Target, a Staphylococcus phage protein or one domain of it: MSNQDLFDELEKKSYKLEDIFTKEEIKKYKAEDQLRAGKTQYVETGKDTATLYLSSAYTKTIAALGAGAISVISALTGGLVGAGVGGFLGSIAASNIDTSKGIYIKLKTKKNAAGEYVLTGEKWGYQ

Starting binder, a nanobody: DVQLVESGGGLVQPGGSLRLSCAASESISGNGAMAWYRQGPGEQRELVAVIRSLGPANYADSVKGRFTISRDNAKNMVYLLMSNLRPEDTAVYYCNRFLGDPWGQGTQVTVSS

Modelled complex:
Amino acid sequence: MSNQDLFDELEKKSYKLEDIFTKEEIKKYKAEDQLRAGKTQYVETGKDTATLYLSSAYTKTIAALGAGAISVISALTGGLVGAGVGGFLGSIAASNIDTSKGIYIKLKTKKNAAGEYVLTGEKWGYQ
Amino acid sequence: DVQLVESGGGLVQPGGSLRLSCAASESISGNGAMAWYRQGPGEQRELVAVIRSLGPANYADSVKGRFTISRDNAKNMVYLLMSNLRPEDTAVYYCNRFLGDPWGQGTQVTVSS
């Protein structure tokens, strides 16, 4: 899930990249996509737990869109990271986040009211 | 460096079925999610399906009910069973760790009469 994938999904949802990123940041993030290891990863840590690592481009998106960032992240993750994380993204955005840094989100599988297993945000921090 | 080799693509008529295979050069066992992606002509690469090592699979809305992702950790294989194929499913299909890189060459699926 590259920074370019994020940019493409934002534009598909009619966001303007210039409202979220500077032109210089856009160039930087596209250049980051050429590195051997991306800063965006999903790592399962146990039966019911995982850590989502997000580049600073996603941090800026969360700061700009708040809970609305979940529609972008859900599209990019096929719904695996979906509605159960949206409110958590809102709380991240409200915490005066340093958008120059990537973040991690600790996720846990929980059963929702409809009986479906969904990932929910447990805690977050900077990478 | 894990290499992922996709196979099983081809030309198929609408309504047809294909099973794609993904062979990993190293173990994919443990707590890793695997995914299938696709890229149509002039389009961005999109997630098709993701399978966690333990837990349910997730699918893009456009393929839900028609595609099934599965994995065989003992053989380091990931599969995509595609049923009731439509022309809009025409794409190069890629296998990867979920949110991983780099990408293999992919396997072409063409749905046309």

The site spanned the target's strand residues Y42 and E44, the neighboring T77 and L80, and the N-terminal M1. The nanobody met E44 with CDR1 and CDR2, while CDR3 lay against Y42. Numbering is sequential along each chain, not an antibody scheme. Every structure and binding outcome here was predicted, and nothing was measured.

## Variant 1: S53T and F98N

Binder S53 in CDR2 hydrogen-bonded to target E44, and F98 in CDR3 rested on target Y42, T77 and L80. Replacing both was computed to be strongly unfavorable. No reliable pose emerged, so neither edit could be blamed individually.

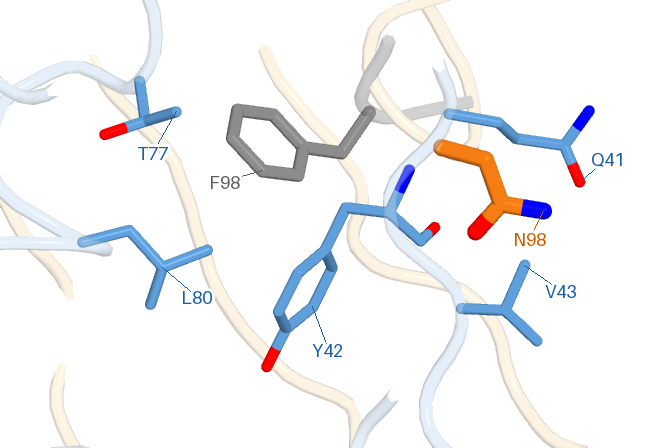
F98N near target Y42, T77 and L80, with the old side chain gray, the new one orange and target residues blue. Throughout, dashed lines are the polar contacts of just the one model drawn; the text goes by what most predictions agree on, which may be fewer bonds.

## Variant 2: N31L and L99F

Binder N31 in CDR1 made a backbone hydrogen bond with target E44, while L99 in CDR3 touched target M1, Q41 and Y42. The computed outcome was essentially unchanged. F99 additionally reached target T40, L52 and T77, but N31's and G32's bonds to E44 disappeared, perhaps offsetting that packing.

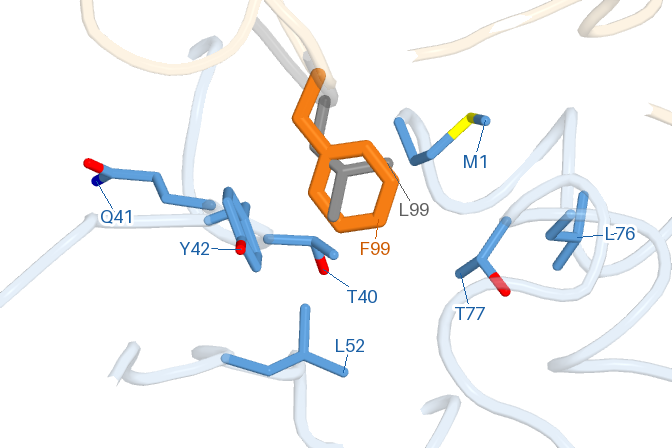
L99F among target M1, Y42, L52 and T77.

## Variant 3: G32L

Binder G32 bonded through its backbone to target E44. Leucine here was computed to be neutral. It only grazed E44, and both this bond and N31's vanished, suggesting that they were dispensable.

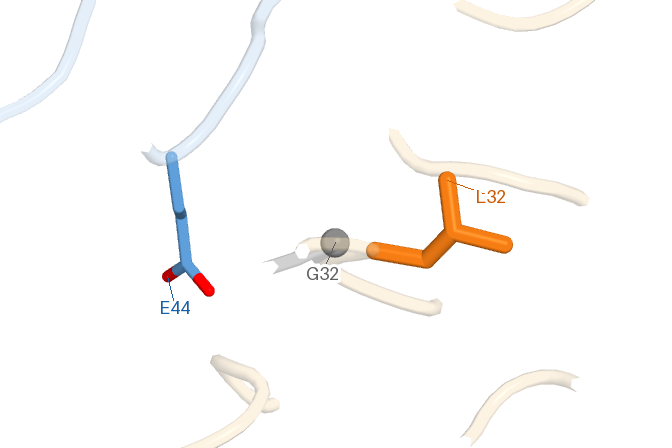
G32L beside target E44.

## Variant 4: L54W and D101E

Binder L54 in CDR2 brushed target K47, and D101 in CDR3 brushed target R36 and G38. The pair was computed to be favorable and became the running best. W54 lay against target K47, T109 and Y117 and hydrogen-bonded to K47's backbone, whereas E101 approached the like-charged target D5. The broad indole seemed the likelier contributor, though it was not tested alone here.

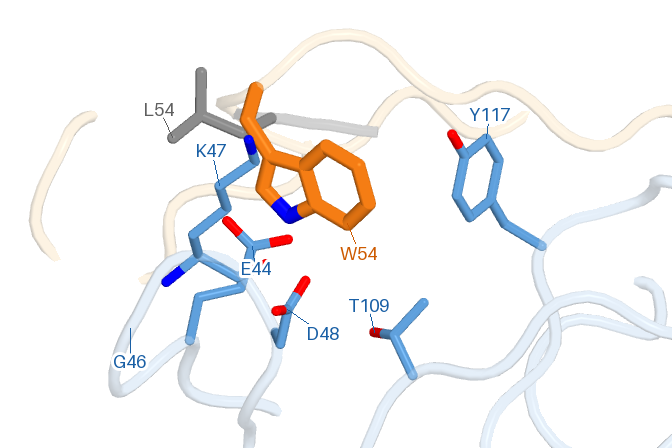
L54W near target K47, T109 and Y117.

## Variant 5: S53D and P56E

In CDR2, binder S53 bonded to target E44 and P56 leaned on target Y117. Making both acidic was computed to be unfavorable. E56 still touched Y117, but D53 kept only its backbone bond and placed negative charge beside E44, a plausible repulsion. W54 also lost its bond to target K47.

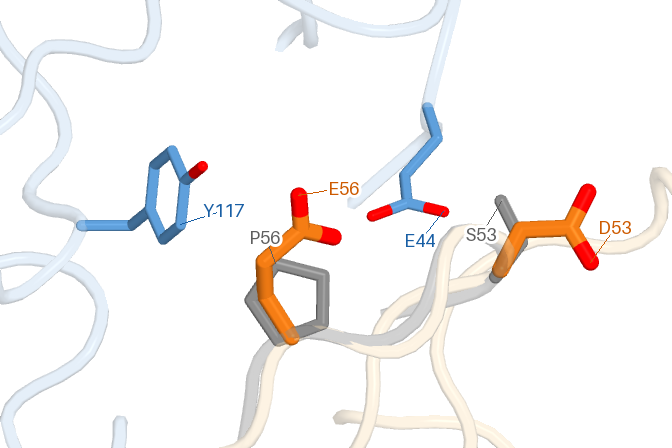
S53D and P56E with target E44 and Y117.

## Variant 6: N58D and F98L

Binder N58 in CDR2 skimmed target G78, L80 and Y117, while F98 covered target Y42 and L80 and reached T77. These edits were computed to be very unfavorable. L98 lost T77, D58 only grazed L80, and binder R52 lost its bonds to target T109 and Y117. Leucine may have been a poor substitute for a flat ring, although N58D confounded the comparison.

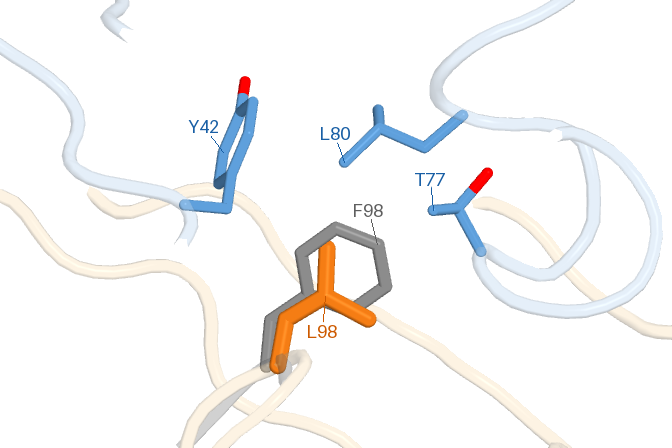
F98L against target Y42, T77 and L80.

## Variant 7: L99D

Binder L99 packed against target M1 and Y42 and shared a backbone hydrogen bond with M1. Aspartate was computed to be sharply unfavorable. Only the M1 packing survived, probably because a short, charged side chain is costly to strip of water among nonpolar neighbors.

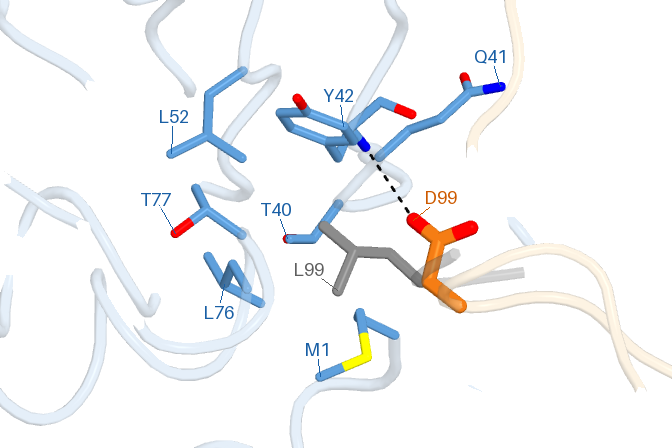
L99D near target M1 and Y42.

## Variant 8: R52Y

Binder R52 in CDR2 lay along target E44 and L80 and hydrogen-bonded to target T109 and Y117's backbone. Tyrosine was computed to be favorable, giving a new running best. Y52 made only glancing contacts with target Y42, E44, L80, Y117 and L119, so the contacts explained little. An uncharged ring may have suited these largely hydrophobic surroundings better.

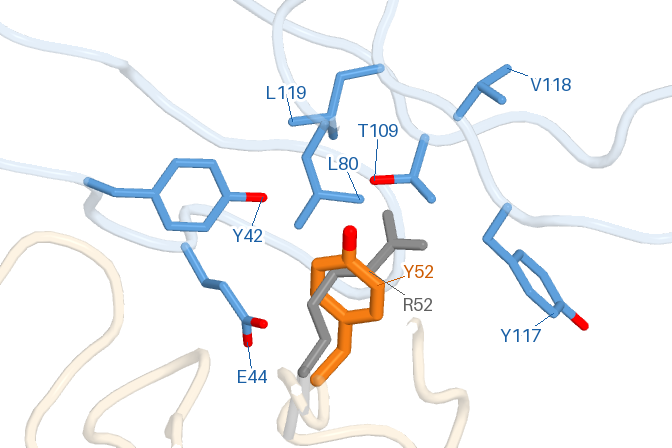
R52Y among target Y42, E44, L80, Y117 and L119.

## Variant 9: A33G and L99A

Binder A33 in CDR1 touched target Y42 and bonded through its backbone to target E44. L99 now contacted target M1, Y42 and T77. Trimming both was computed to be heavily unfavorable. The complex had no dependable pose, possibly because both edits removed packing against Y42.

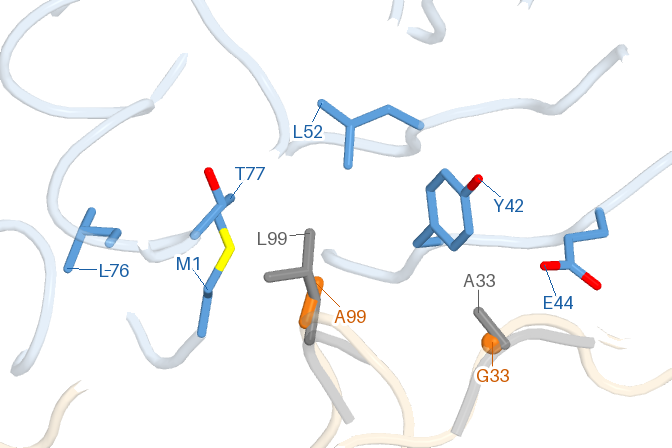
L99A and A33G near target M1, Y42, E44 and T77.

## Variant 10: W54F

Binder W54 spanned target K47, D48, T109 and Y117 and bonded to K47's backbone. Phenylalanine was computed to be highly unfavorable. F54 touched target E44, K47 and T109 but lost D48, Y117 and the hydrogen bond, suggesting that the indole's size, and perhaps its NH, mattered.

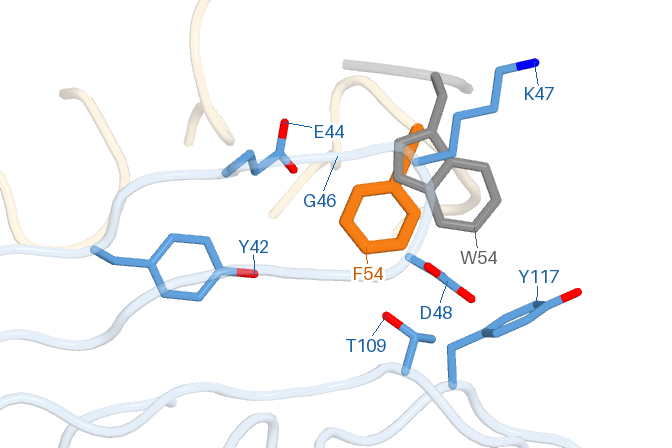
W54F near target K47, D48, T109 and Y117.

## Variant 11: G30D and Y52R

Binder G30 in CDR1 had no stable target contact, and Y52 lightly touched target residues including L80 and Y117. Together the edits were computed to be unfavorable. D30 stayed out of contact, while R52 regained its bond to target T109. The setback fitted the earlier preference for tyrosine.

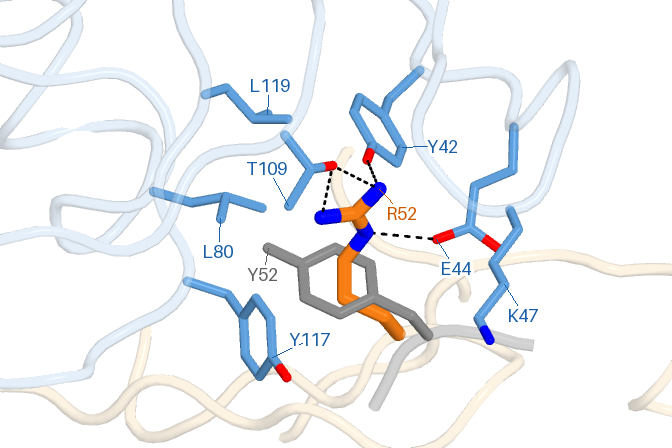
Y52R near target L80, T109 and Y117.

## Variant 12: Y52F and P56A

Binder Y52 sat loosely near target L80 and Y117, and P56 rested on Y117. The computation showed no appreciable change, and the running best stood. F52 packed against L80 and Y117, and A56 kept Y117, suggesting that neither the hydroxyl nor the proline ring was essential.

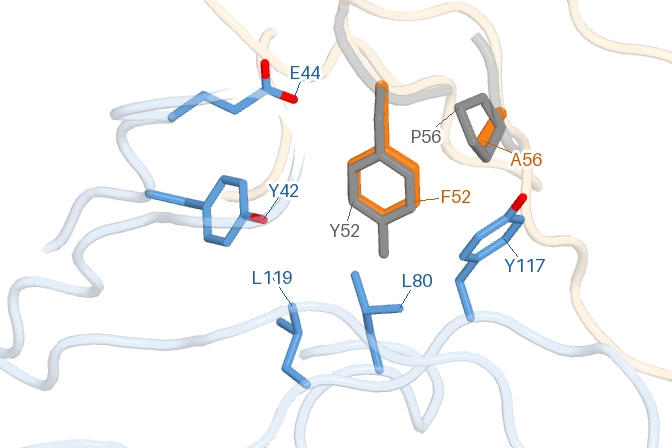
Y52F and P56A near target L80 and Y117.

## Variant 13: S53V and P56G

Binder S53 supplied side-chain and backbone bonds to target E44, and P56 contacted target Y117. This combination was computed to be unfavorable. V53 kept the backbone bond but had no hydroxyl for the carboxylate, G56 scarcely reached Y117, and W54 lost target D48 and T109. Either edit could have loosened CDR2.

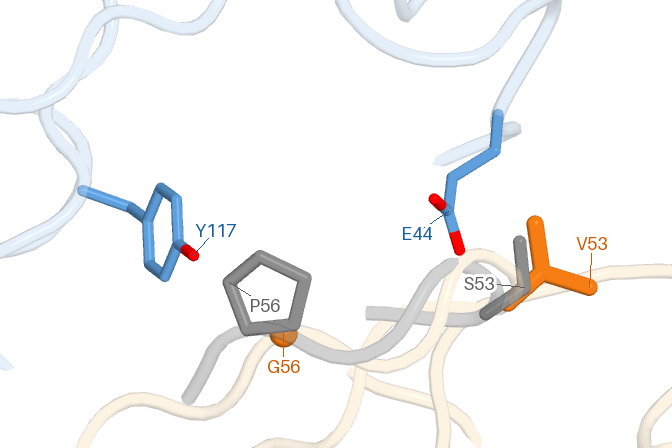
S53V and P56G beside target E44 and Y117.

## Variant 14: G30D and F98Y

Binder G30 lacked a steady partner, while F98 lay on target Y42 and L80. Computed to be favorable, both edits entered the running best. Y98 kept that packing, added target T77 and hydrogen-bonded to its backbone. Since D30 made no lasting contact, the new hydroxyl was the likelier cause.

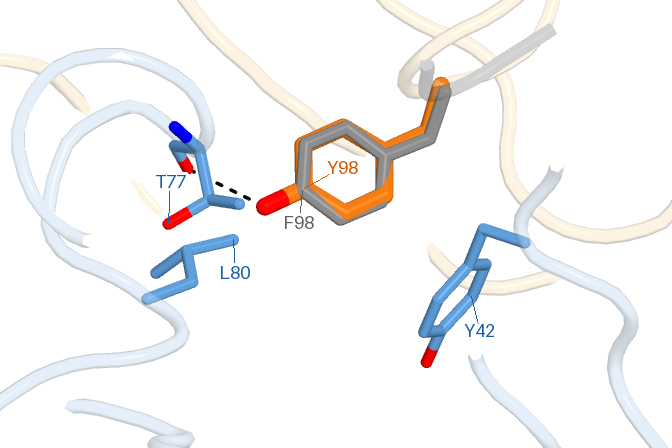
F98Y with target Y42, T77 and L80.

## Variant 15: W54Y and P102I

Binder W54 now covered target E44, K47, D48 and T109, whereas P102 in CDR3 had no steady contact. The result was computed to be strongly unfavorable. Y54 retained only K47, echoing phenylalanine's shorter reach. I102 stayed clear of the target, but its neighbor E101 lost bonds to target M1 and S2, so both edits may have contributed.

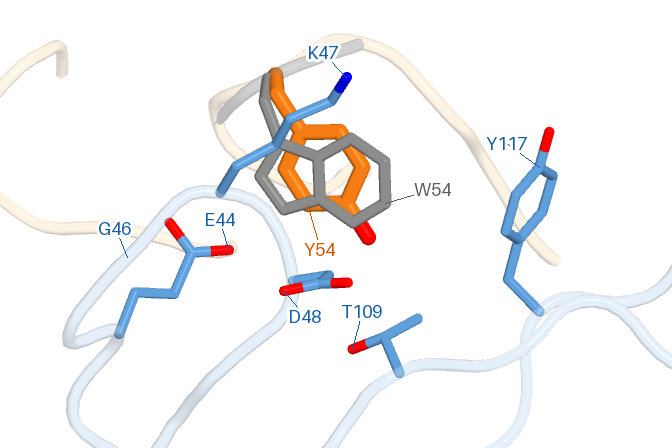
W54Y near target E44, K47, D48 and T109.

## Variant 16: P56G and L99F

Binder P56 met target Y117, and L99 nestled against target M1, Y42 and T77. Changing both was computed to be very unfavorable. F99 again spread onto target T40, Q41 and L52, but G56 nearly lost Y117, and binder A33 lost its bond to target E44. L99F had appeared in a neutral variant and P56G in an unfavorable one, which cast suspicion on the flexible glycine.

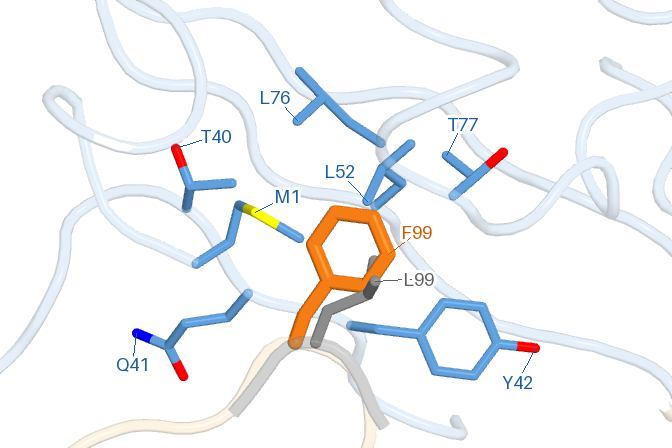
L99F among target M1, T40, Q41, Y42, L52 and T77.

## Variant 17: Y98T and L99I

Binder Y98 bonded to target T77 and packed against target Y42 and L80, while L99 touched target M1, Y42 and T77. A large unfavorable shift was computed. I99 preserved its packing but not the backbone bond to M1, and T98 reached only L80. Threonine was probably too short to replace the ring.

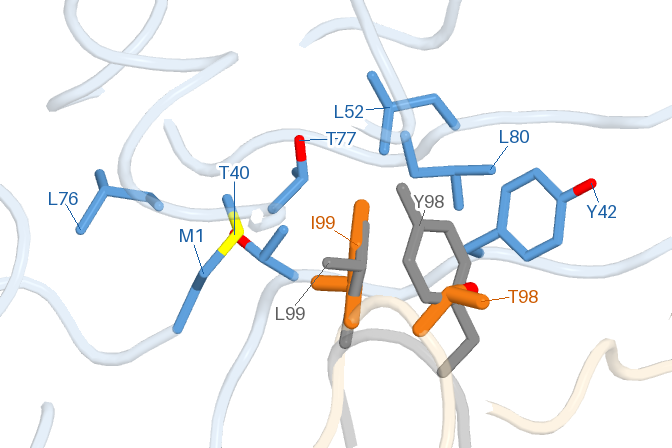
L99I and Y98T near target M1, Y42, T77 and L80.

## Variant 18: Y98F and E101G

Binder Y98 held its bond to target T77, and E101 bonded to the backbone of target M1 and S2, close to D5. The pair was computed to be deeply unfavorable. F98 lost T77 and G101 had no stable contact. The missing hydrogen bonds apparently outweighed any relief of repulsion from D5.

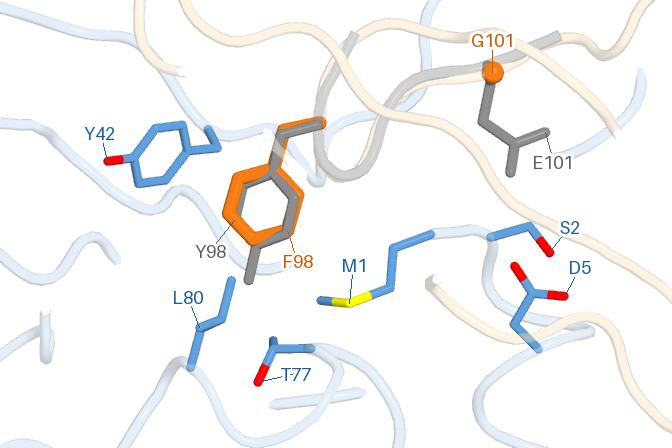
Y98F and E101G near target M1, S2, D5 and T77.

## Variant 19: G32E and G100D

Binder G32 grazed target E44, and G100 in CDR3 grazed target M1. Introducing the acids was computed to be highly unfavorable. D100 formed a salt bridge with target K39, but E32 brushed the acidic E44 and A33 lost its bond there. Repulsion or lost glycine flexibility may have been responsible.

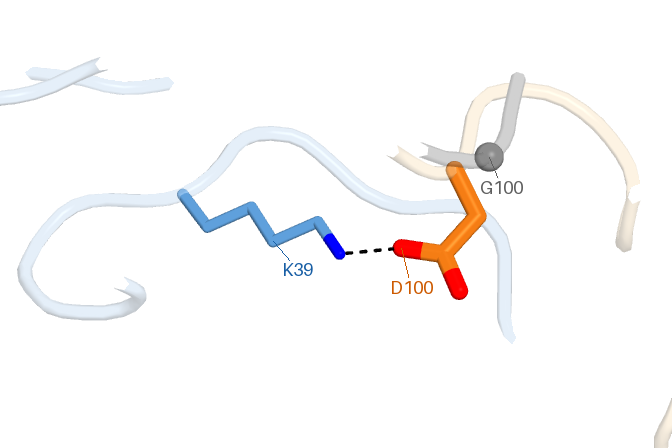
G100D beside target K39.

## The final design

Variant 14 was the overall best, carrying G30D, R52Y, L54W, F98Y and D101E. Its predicted interface was confident, and it was computed to be far more favorable than the start.

Final sequence: DVQLVESGGGLVQPGGSLRLSCAASESISDNGAMAWYRQGPGEQRELVAVIYSWGPANYADSVKGRFTISRDNAKNMVYLLMSNLRPEDTAVYYCNRYLGEPWGQGTQVTVSS

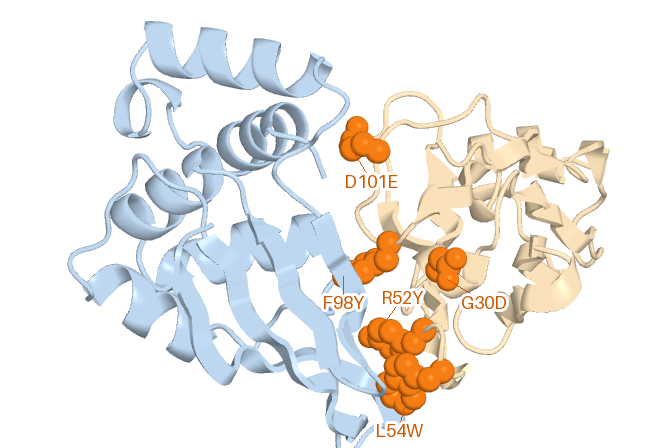
The final complex, with the target pale blue, the binder pale orange and side chains differing from the start as orange spheres.

The predictions favored covering the target's Y42, T77 and L80 with tyrosine at binder position 98, beside a substantial hydrophobic residue, preferably leucine, at 99. In CDR2 they favored an uncharged aromatic at 52, serine at 53 for target E44, tryptophan at 54 across target K47, D48 and T109, and proline or alanine at 56 against target Y117. The best design also kept A33 against target Y42 and E44, and E101 bonded to the target's N-terminus.

The predictions argued against smaller rings at 54 and aspartate at 99. Less certainly, since these edits came in pairs, they disfavored shrinking 98 or 99, glycine at 56 or 101, and acids near target E44.